Biochemist: The target is a DUF2513 domain-containing protein from the Terrabacteria group.

Target sequence: MKRDLDIIIQVLKYIEEHNTATNTIVVELEEYETEEEKENVQYQVQLLREAGYIEAKATLSPYQFYVKTMTWKGHDFLDAARDQSVVEKAKDLVKRKGLEFSTLPIDIAKDYLVHTLKSMIGL

Starting antibody Fv, with heavy (HC) and light (LC) chains each numbered sequentially: VH: EVKLVESGGDLVKPGGSLKLSCAASGFTISKYNMSWVRQTPDKRLEWVATILKVAGMTYYPDSVKGRFTISRDNAKNTLYLQMSSLKSEDTAMYYCARTELTPDVGIDYWGQGTTVTVSS VL: DIELTQSPSSLTVTAGEKVTMSCKSSQSFLDWGYIKPGWTWYQQKPGQPPKLLIYWASRRASGVPDRFTGSGSGRDFTLTISSVQAEDLAVYYCQNTDDFKTTFGAGTKLELK

The two are predicted to dock like this:
């Protein structure tokens, strides 16, 4: 399984939408229904925890993560990636360079998102 | 009938390397989370490594991380533990272990173990 | 990381007696807003590997006699043998898994005399 920034953005949006002060959540993305797809979504959650974007604990069986909160770092990245038109324009910019957005180092992906956002709003 | 048979335990000098094997029968190894657990001479049980069903992801305690590698060969239905930079505290009986798929059950089958002794 | 403290380290009892042993966790799983019933007990007879005895704090594994009862919640868990038999001579280990990390207690040795 590989890191997938497109799934990562969906995961962060899901956490922001469903997070509460009192309970943990398990990320369940509607379009990822098969066992393999669900496992891949949980792998993206694991990578976000390792990167310090969320606080979560794992279970072994089933393979899944209980997410407690998104960190400042996670919010900062999501704020740059929130608007779908920003994401699409950043993807086009990256593609013109001969690269795929979904596979970029996360700091580079954030730089493209921030640059695109600044361009769209004049700062 | 689930059966786990470990082999490859030996006497090794500090700094040496060893590869343990666990032959599984009665189930398909790739459909389960698999672990190595050791029992030290004082009879304490210590978890050593886990390989998940999910994409073969691996986990280790800090005491062995970077020195031990768990792996599996699905065609041979065999689990491995590659050990390197061995220390005297690695002396133990090493068990192959299968994790039950039902949440939070733990290890439902253990092998008979293979002994590793690290001494000068 | 979780530490598990088992007590007592050993018990010597007469056949037919009731015995109780405990396992205490350094952390409560309720702190994460969910109930995790993930307490597991193993029995290890001399010269044998460990064998699954109790899971989910209180559920007996297949083939485990009714005299074995697990109970507890939060940080404190007990294993009770209502009427000890000669075949119960073993070391008993508790275990829990937190965030892929598996931890075992030091064991309680049960002897008959």
């Amino acid at each position: 399984m590989k890191r997938d920034l497109d799934i990562i953005i969906q995961v962060l949006k899901y956490i922001e939408e469903h997070n509460t002060a009192t309970n943990t959540i398990v990320v369940e993305l509607e379009e990822y229904e098969t066992e393999e797809e669900k496992e891949n979504v949980q792998y993206q959650v694991q990578l976000l925890r390792e990167a310090g974007y969320i606080e979560a604990k794992a279970t072994l069986s089933p393979y899944q993560f209980y997410v407690k909160t998104m960190t400042w770092k996670g919010h900062d990245f999501l704020d740059a990636a929130r608007d779908q038109s920003v994401v699409e324009k950043a993807k086009d910019l990256v593609k013109r360079k001969g690269l795929e957005f979904s596979t970029l180092p996360i700091d580079i992906a954030k730089d493209y998102l921030v640059h695109t956002l600044k361009s769209m709003i004049g700062l | 009938e689930v059966k786990l048979v470990e082999s490859g335990g030996d006497l090794v000098k500090p700094g040496g390397s060893l590869k343990l094997s666990c032959a599984a029968s009665g189930f398909t190894i790739s459909k389960y989370n698999m672990s190595w657990v050791r029992q030290t001479p004082d009879k304490r049980l210590e978890w050593v490594a886990t390989i998940l069903k999910v994409a073969g992801m691996t986990y280790y305690p800090d005491s062995v991380k970077g020195r031990f590698t768990i792996s599996r060969d699905n065609a041979k239905n065999t689990l491995y533990l590659q050990m390197s930079s061995l220390k005297s505290e690695d002396t133990a009986m090493y068990y192959c272990a299968r994790t039950e798929l039902t949440p939070d059950v733990g290890i439902d089958y253990w092998g008979q173990g293979t002994t590793v002794t690290v001494s000068s | 990381d979780i530490e598990l403290t088992q007590s007592p380290s050993s018990l010597t009892v007469t056949a037919g007696e009731k015995v109780t042993m405990s396992c205490k966790s350094s952390q409560s799983f309720l702190d994460w807003g969910y109930i995790k019933p993930g307490w597991t007990w193993y029995q290890q007879k001399p010269g044998q590997p460990p064998k699954l005895l109790i899971y989910w704090a209180s559920r007996r594994a297949s083939g485990v006699p009714d005299r074995f009862t697990g109970s507890g919640s939060g940080r404190d868990f007990t294993l009770t043998i209502s009427s000890v038999q000669a075949e119960d001579l073993a070391v008993y280990y508790c275990q829990n898994t937190d965030d892929f990390k598996t931890t075992f207690g030091a064991g309680t040795k049960l002897e008959l005399k």

Structural biologist: Every structure and change in binding here is predicted, not measured.

Biochemist: Which label fits HC T99I with LC D31E: beneficial, detrimental or neutral?

Structural biologist: Beneficial, by prediction. The starting antibody has no reliable placement on the target, but now HC I99 in CDR-H3 rests against target L60, a natural partner for a nonpolar side chain. LC E31 in CDR-L1 only grazes target K68. Either mutation could be responsible, and this variant becomes the incumbent.

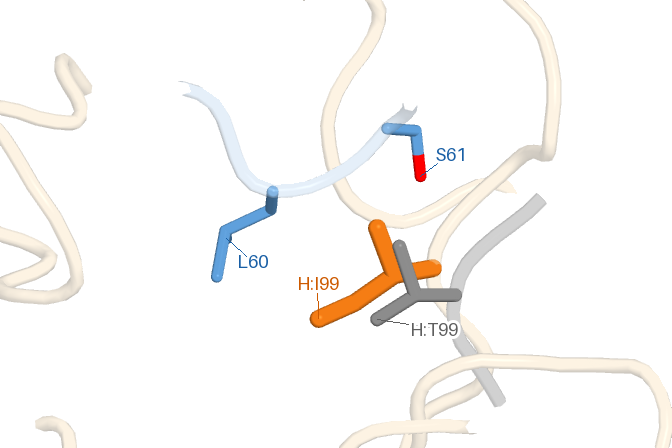
HC T99I beside target L60 and S61, with the old side chain gray, the new one orange and target residues blue. The close-ups each come from a single predicted structure, whose polar contacts are dashed; the description keeps to bonds found in a majority of the models.

Biochemist: Does combining HC Y59W, HC I99V and LC D99N help, hurt or do neither?

Structural biologist: It hurts predicted binding badly, leaving no convincing complex. In the incumbent, HC Y59 in CDR-H2 hydrogen-bonds to target Q46, while LC D99 in CDR-L3 forms a salt bridge with target R49 and a hydrogen bond to the target A58 backbone. Asparagine lacks that charge, tryptophan lacks the hydroxyl, and valine has less reach toward target L60. Any of these could matter.

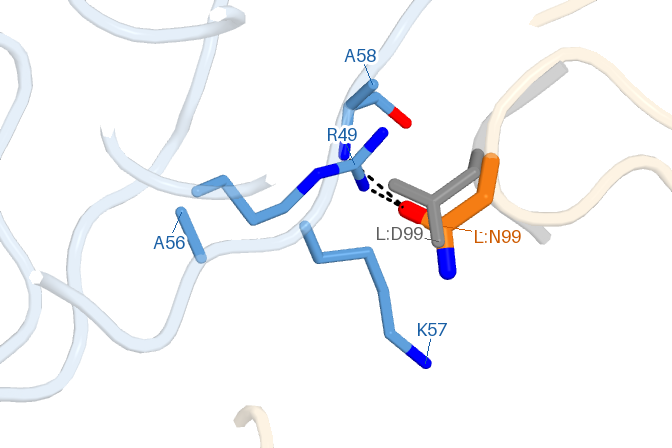
LC D99N with target R49, A56, K57 and A58.

Biochemist: Good or bad for binding: LC I35E with LC T97E?

Structural biologist: Very bad, the prediction says, with no dependable binding arrangement. Neither original residue has a steady target contact, so the contacts don't explain it. The incumbent stays.

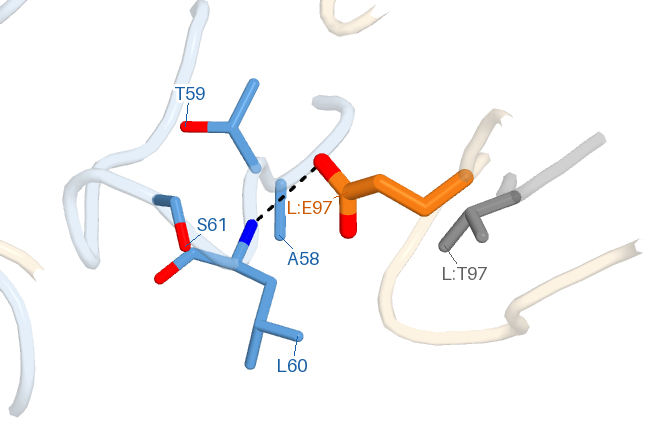
LC T97E near target A58, T59, L60 and S61.

Biochemist: Take HC V54F, HC Y59L and LC D99F. A colleague asks whether that binds more weakly or more strongly than the incumbent. Your opinion?

Structural biologist: Far more weakly, as modelled, with no settled placement. HC V54 in CDR-H2 sits against target E39 and Y63, where phenylalanine may be too bulky. The other mutations remove the polar groups that meet target Q46 and R49.

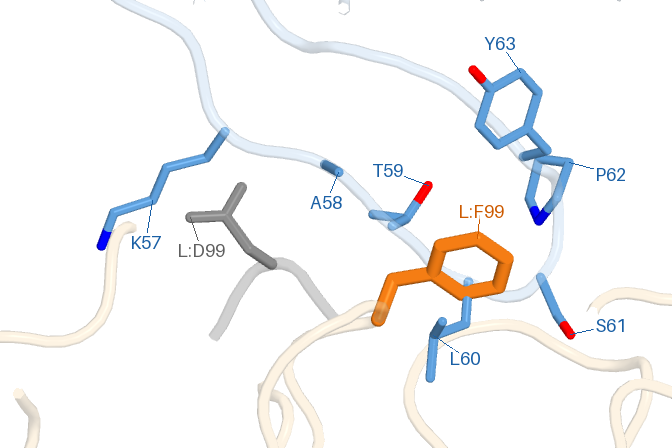
LC D99F laid onto the incumbent's pose, with target K57 through Y63.

Biochemist: With HC V54L, HC I99F and LC F29A, is more affinity retained, or less?

Structural biologist: Much less is predicted, and no credible complex forms. Both HC mutations enlarge side chains already touching the target, so crowding is plausible. LC F29 has no steady target contact, though it might support its own loop.

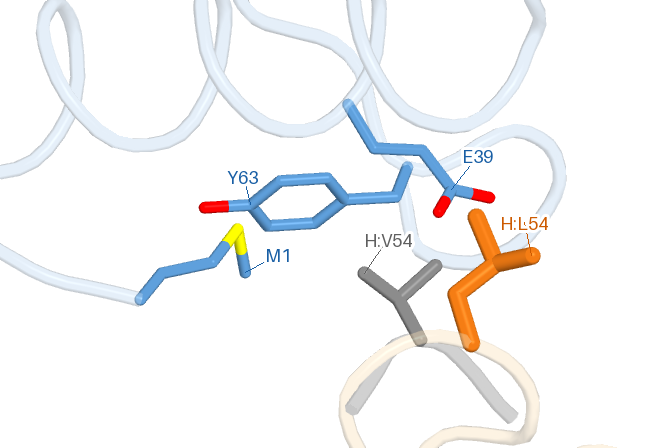
HC V54L laid onto the incumbent's pose, with target M1, E39 and Y63.

Biochemist: How would you label HC L52I, HC M57R and LC T97E together?

Structural biologist: Beneficial in the prediction, and all three carry forward. In CDR-H2, HC M57 lies against target M1, Y43 and Y63; arginine instead hydrogen-bonds to Y43 and pairs its positive charge with target E50. HC I52 keeps leucine's contact with target Y63 but loses L60. LC E97 in CDR-L3 now reaches target L60 and hydrogen-bonds to its backbone.

Elsewhere, HC K53 gains a salt bridge with target E39, and HC N33 trades hydrogen bonds for packing against target L60. LC T97E fares badly alongside LC I35E, so its companions evidently matter.

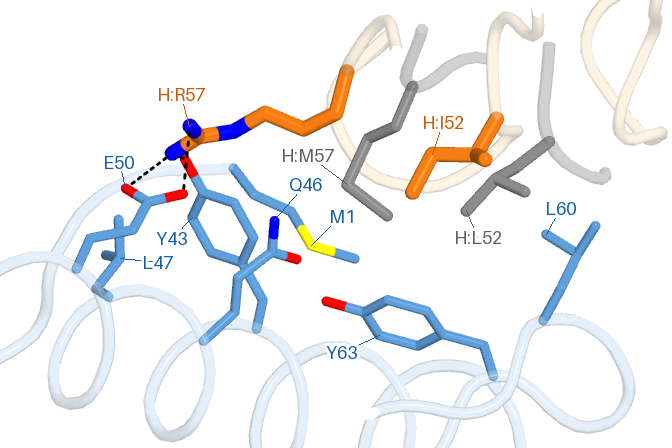
HC M57R and HC L52I among target M1, Y43, E50, L60 and Y63.

Biochemist: Rate HC D104G, LC E97R and LC F100Y: helps, hurts or neutral?

Structural biologist: Hurts greatly, by prediction, and the placement becomes uncertain. Glycine removes the HC side chain touching target S61 and P62, and arginine reverses the charge beside target L60. LC F100 nestles among target A58, L60, Y63 and F65, where an added hydroxyl may be unwelcome.

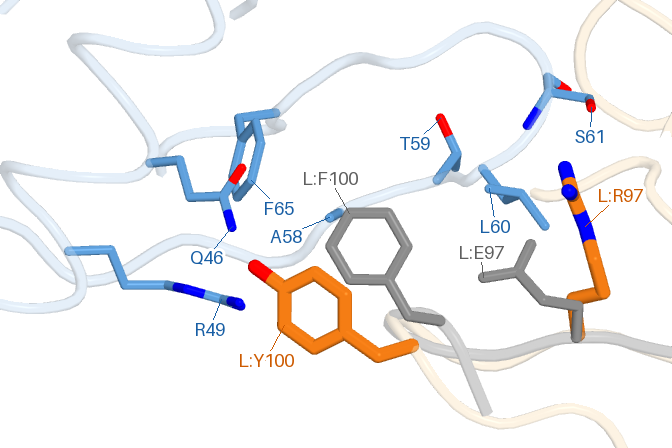
LC F100Y and LC E97R laid onto the incumbent's pose, near target R49, A58, L60 and F65.

Biochemist: Is HC D108E with LC F29L and LC G38T good or bad?

Structural biologist: Good for predicted binding, making this the incumbent. LC T38 in CDR-L1 just brushes target T59, where glycine has no steady contact. The other two positions engage the target neither before nor after. LC W56 gains a hydrogen bond to the target S61 backbone, while LC D98 loses packing against target K57. The benefit may come indirectly, through loop shape.

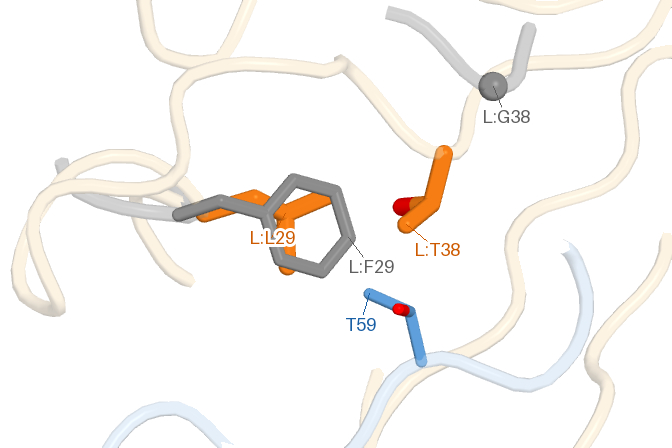
LC G38T and LC F29L with target T59.

Biochemist: My colleague wonders how HC V54Y with HC Y59L compares. What do you think?

Structural biologist: It is expected to bind far more poorly, with no trustworthy placement. HC V54 is surrounded by target M1, E39, Y43 and Y63, perhaps too closely for tyrosine. Leucine also cannot keep HC Y59's hydrogen bond to target Q46.

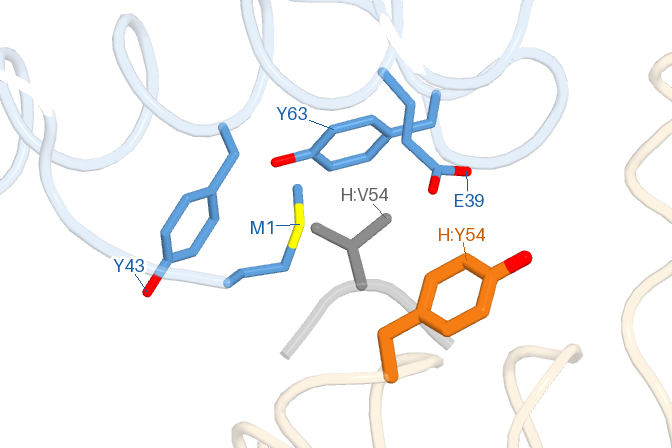
HC V54Y laid onto the incumbent's pose, with target M1, E39, Y43 and Y63.

Biochemist: Does HC R57M with LC W39Y hold more affinity than the incumbent, or less?

Structural biologist: Less, as computed. Methionine lies against target Y43, Q46 and Y63, but gives up the hydrogen bond to Y43 and the salt bridge with target E50. That suggests arginine suits this spot. LC position 39 has no steady target contact either way, yet could contribute, and LC W56 loses its hydrogen bond.

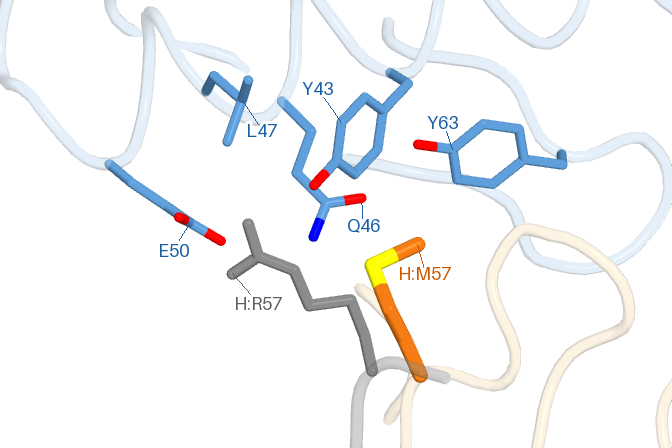
HC R57M with target Y43, Q46, L47, E50 and Y63.

Biochemist: Choose a label for HC I52F, HC V54M and HC R57L.

Structural biologist: Strongly detrimental to modelled binding. HC F52 touches target L60 and Y63, as isoleucine now does, but HC M54 loses target Y43. HC L57 offers only nonpolar contact with target Y43 and Y63 in place of arginine's polar bonds. HC Y59 also lets go of target Q46, and new contacts along target L60 to P62 apparently don't compensate.

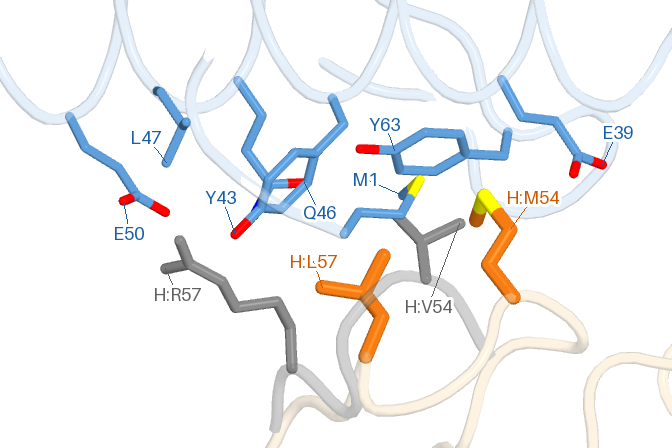
HC V54M and HC R57L among target M1, E39, Y43, E50 and Y63.

Biochemist: Does HC K53H with HC V54L help or hurt?

Structural biologist: It is predicted to hurt severely, leaving no reliable complex. Histidine, shorter and mostly uncharged, probably cannot keep lysine's salt bridge with target E39, and leucine may crowd valine's niche.

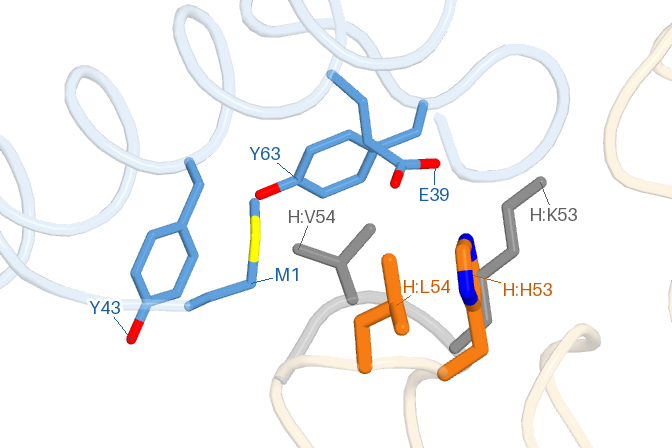
HC V54L and HC K53H laid onto the incumbent's pose, with target M1, E39, Y43 and Y63.

Biochemist: Good or bad: HC V105T with LC D98W?

Structural biologist: Good, according to the prediction, and both are kept. In CDR-L3, LC D98's salt bridge with target K57 gives way to a broad ring lying across target K57, A58, T59 and Y66. That surface may be worth more than the charge pair. HC position 105 has no steady contact before or after, though an indirect effect is possible.

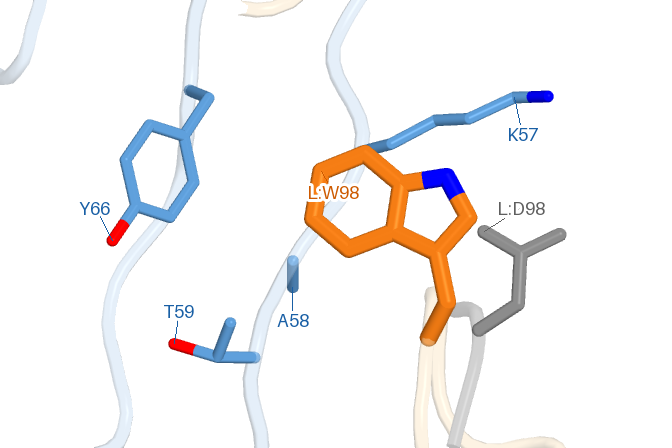
LC D98W with target K57, A58, T59 and Y66.

Biochemist: And HC L101V with LC F100K: should my colleague expect stronger or weaker binding?

Structural biologist: Much weaker binding is predicted. Lysine still touches target A58, L60 and F65, but loses Y63 and brings a positive charge near target R49, probably repelling it. HC V101 loses leucine's backbone hydrogen bond to target S61, and a salt bridge between LC E31 and target K68 also goes.

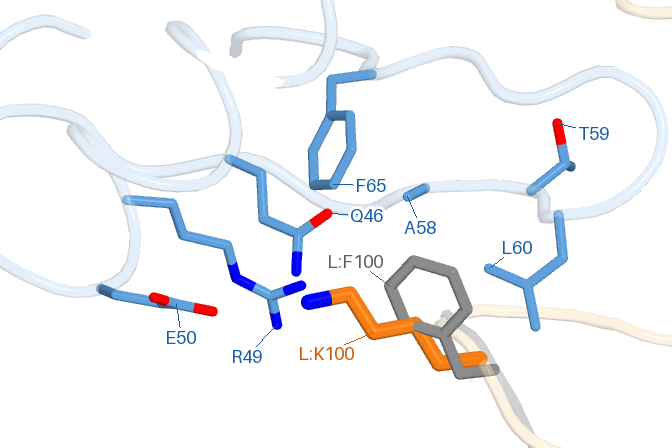
LC F100K near target R49, A58, L60 and F65.

Biochemist: Which design is best overall?

Structural biologist: The incumbent, predicted to bind far better than the start. It carries HC L52I, M57R, T99I, V105T and D108E, with LC F29L, D31E, G38T, T97E and D98W.

Its sequence: VH: EVKLVESGGDLVKPGGSLKLSCAASGFTISKYNMSWVRQTPDKRLEWVATIIKVAGRTYYPDSVKGRFTISRDNAKNTLYLQMSSLKSEDTAMYYCARIELTPDTGIEYWGQGTTVTVSS VL: DIELTQSPSSLTVTAGEKVTMSCKSSQSLLEWGYIKPTWTWYQQKPGQPPKLLIYWASRRASGVPDRFTGSGSGRDFTLTISSVQAEDLAVYYCQNEWDFKTTFGAGTKLELK

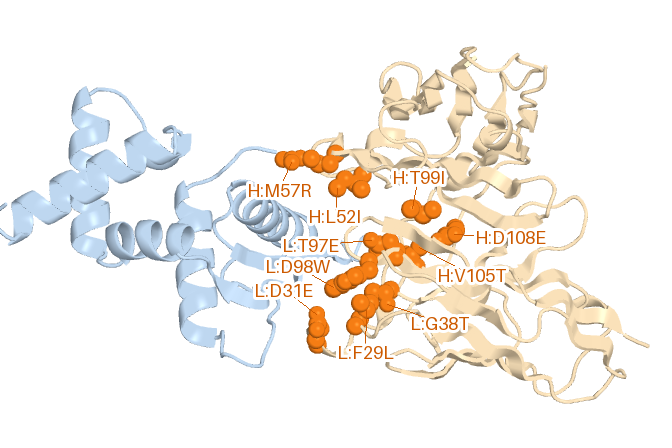
The final complex, with the target pale blue, the binder pale orange and side chains that differ from the start as orange spheres.

Biochemist: What does this target want from a binder?

Structural biologist: The predictions favor nonpolar side chains around target L60, from HC I52, HC I99 and LC F100, and aromatic rings against target K57 and Y66, from LC W32 and W98. They favor matched charges too: HC K53 and R57 for target E39 and E50, and LC D99 and E31 for target R49 and K68. Hydrogen bonds join HC Y59 to target Q46, and LC E97 and W56 to the target backbone at L60 and S61.

They disfavor enlarging HC V54, replacing HC Y59, removing the charge from HC K53, HC R57 or LC D99, and making LC F100 more polar. Every variant combines mutations, so each of these preferences remains an inference.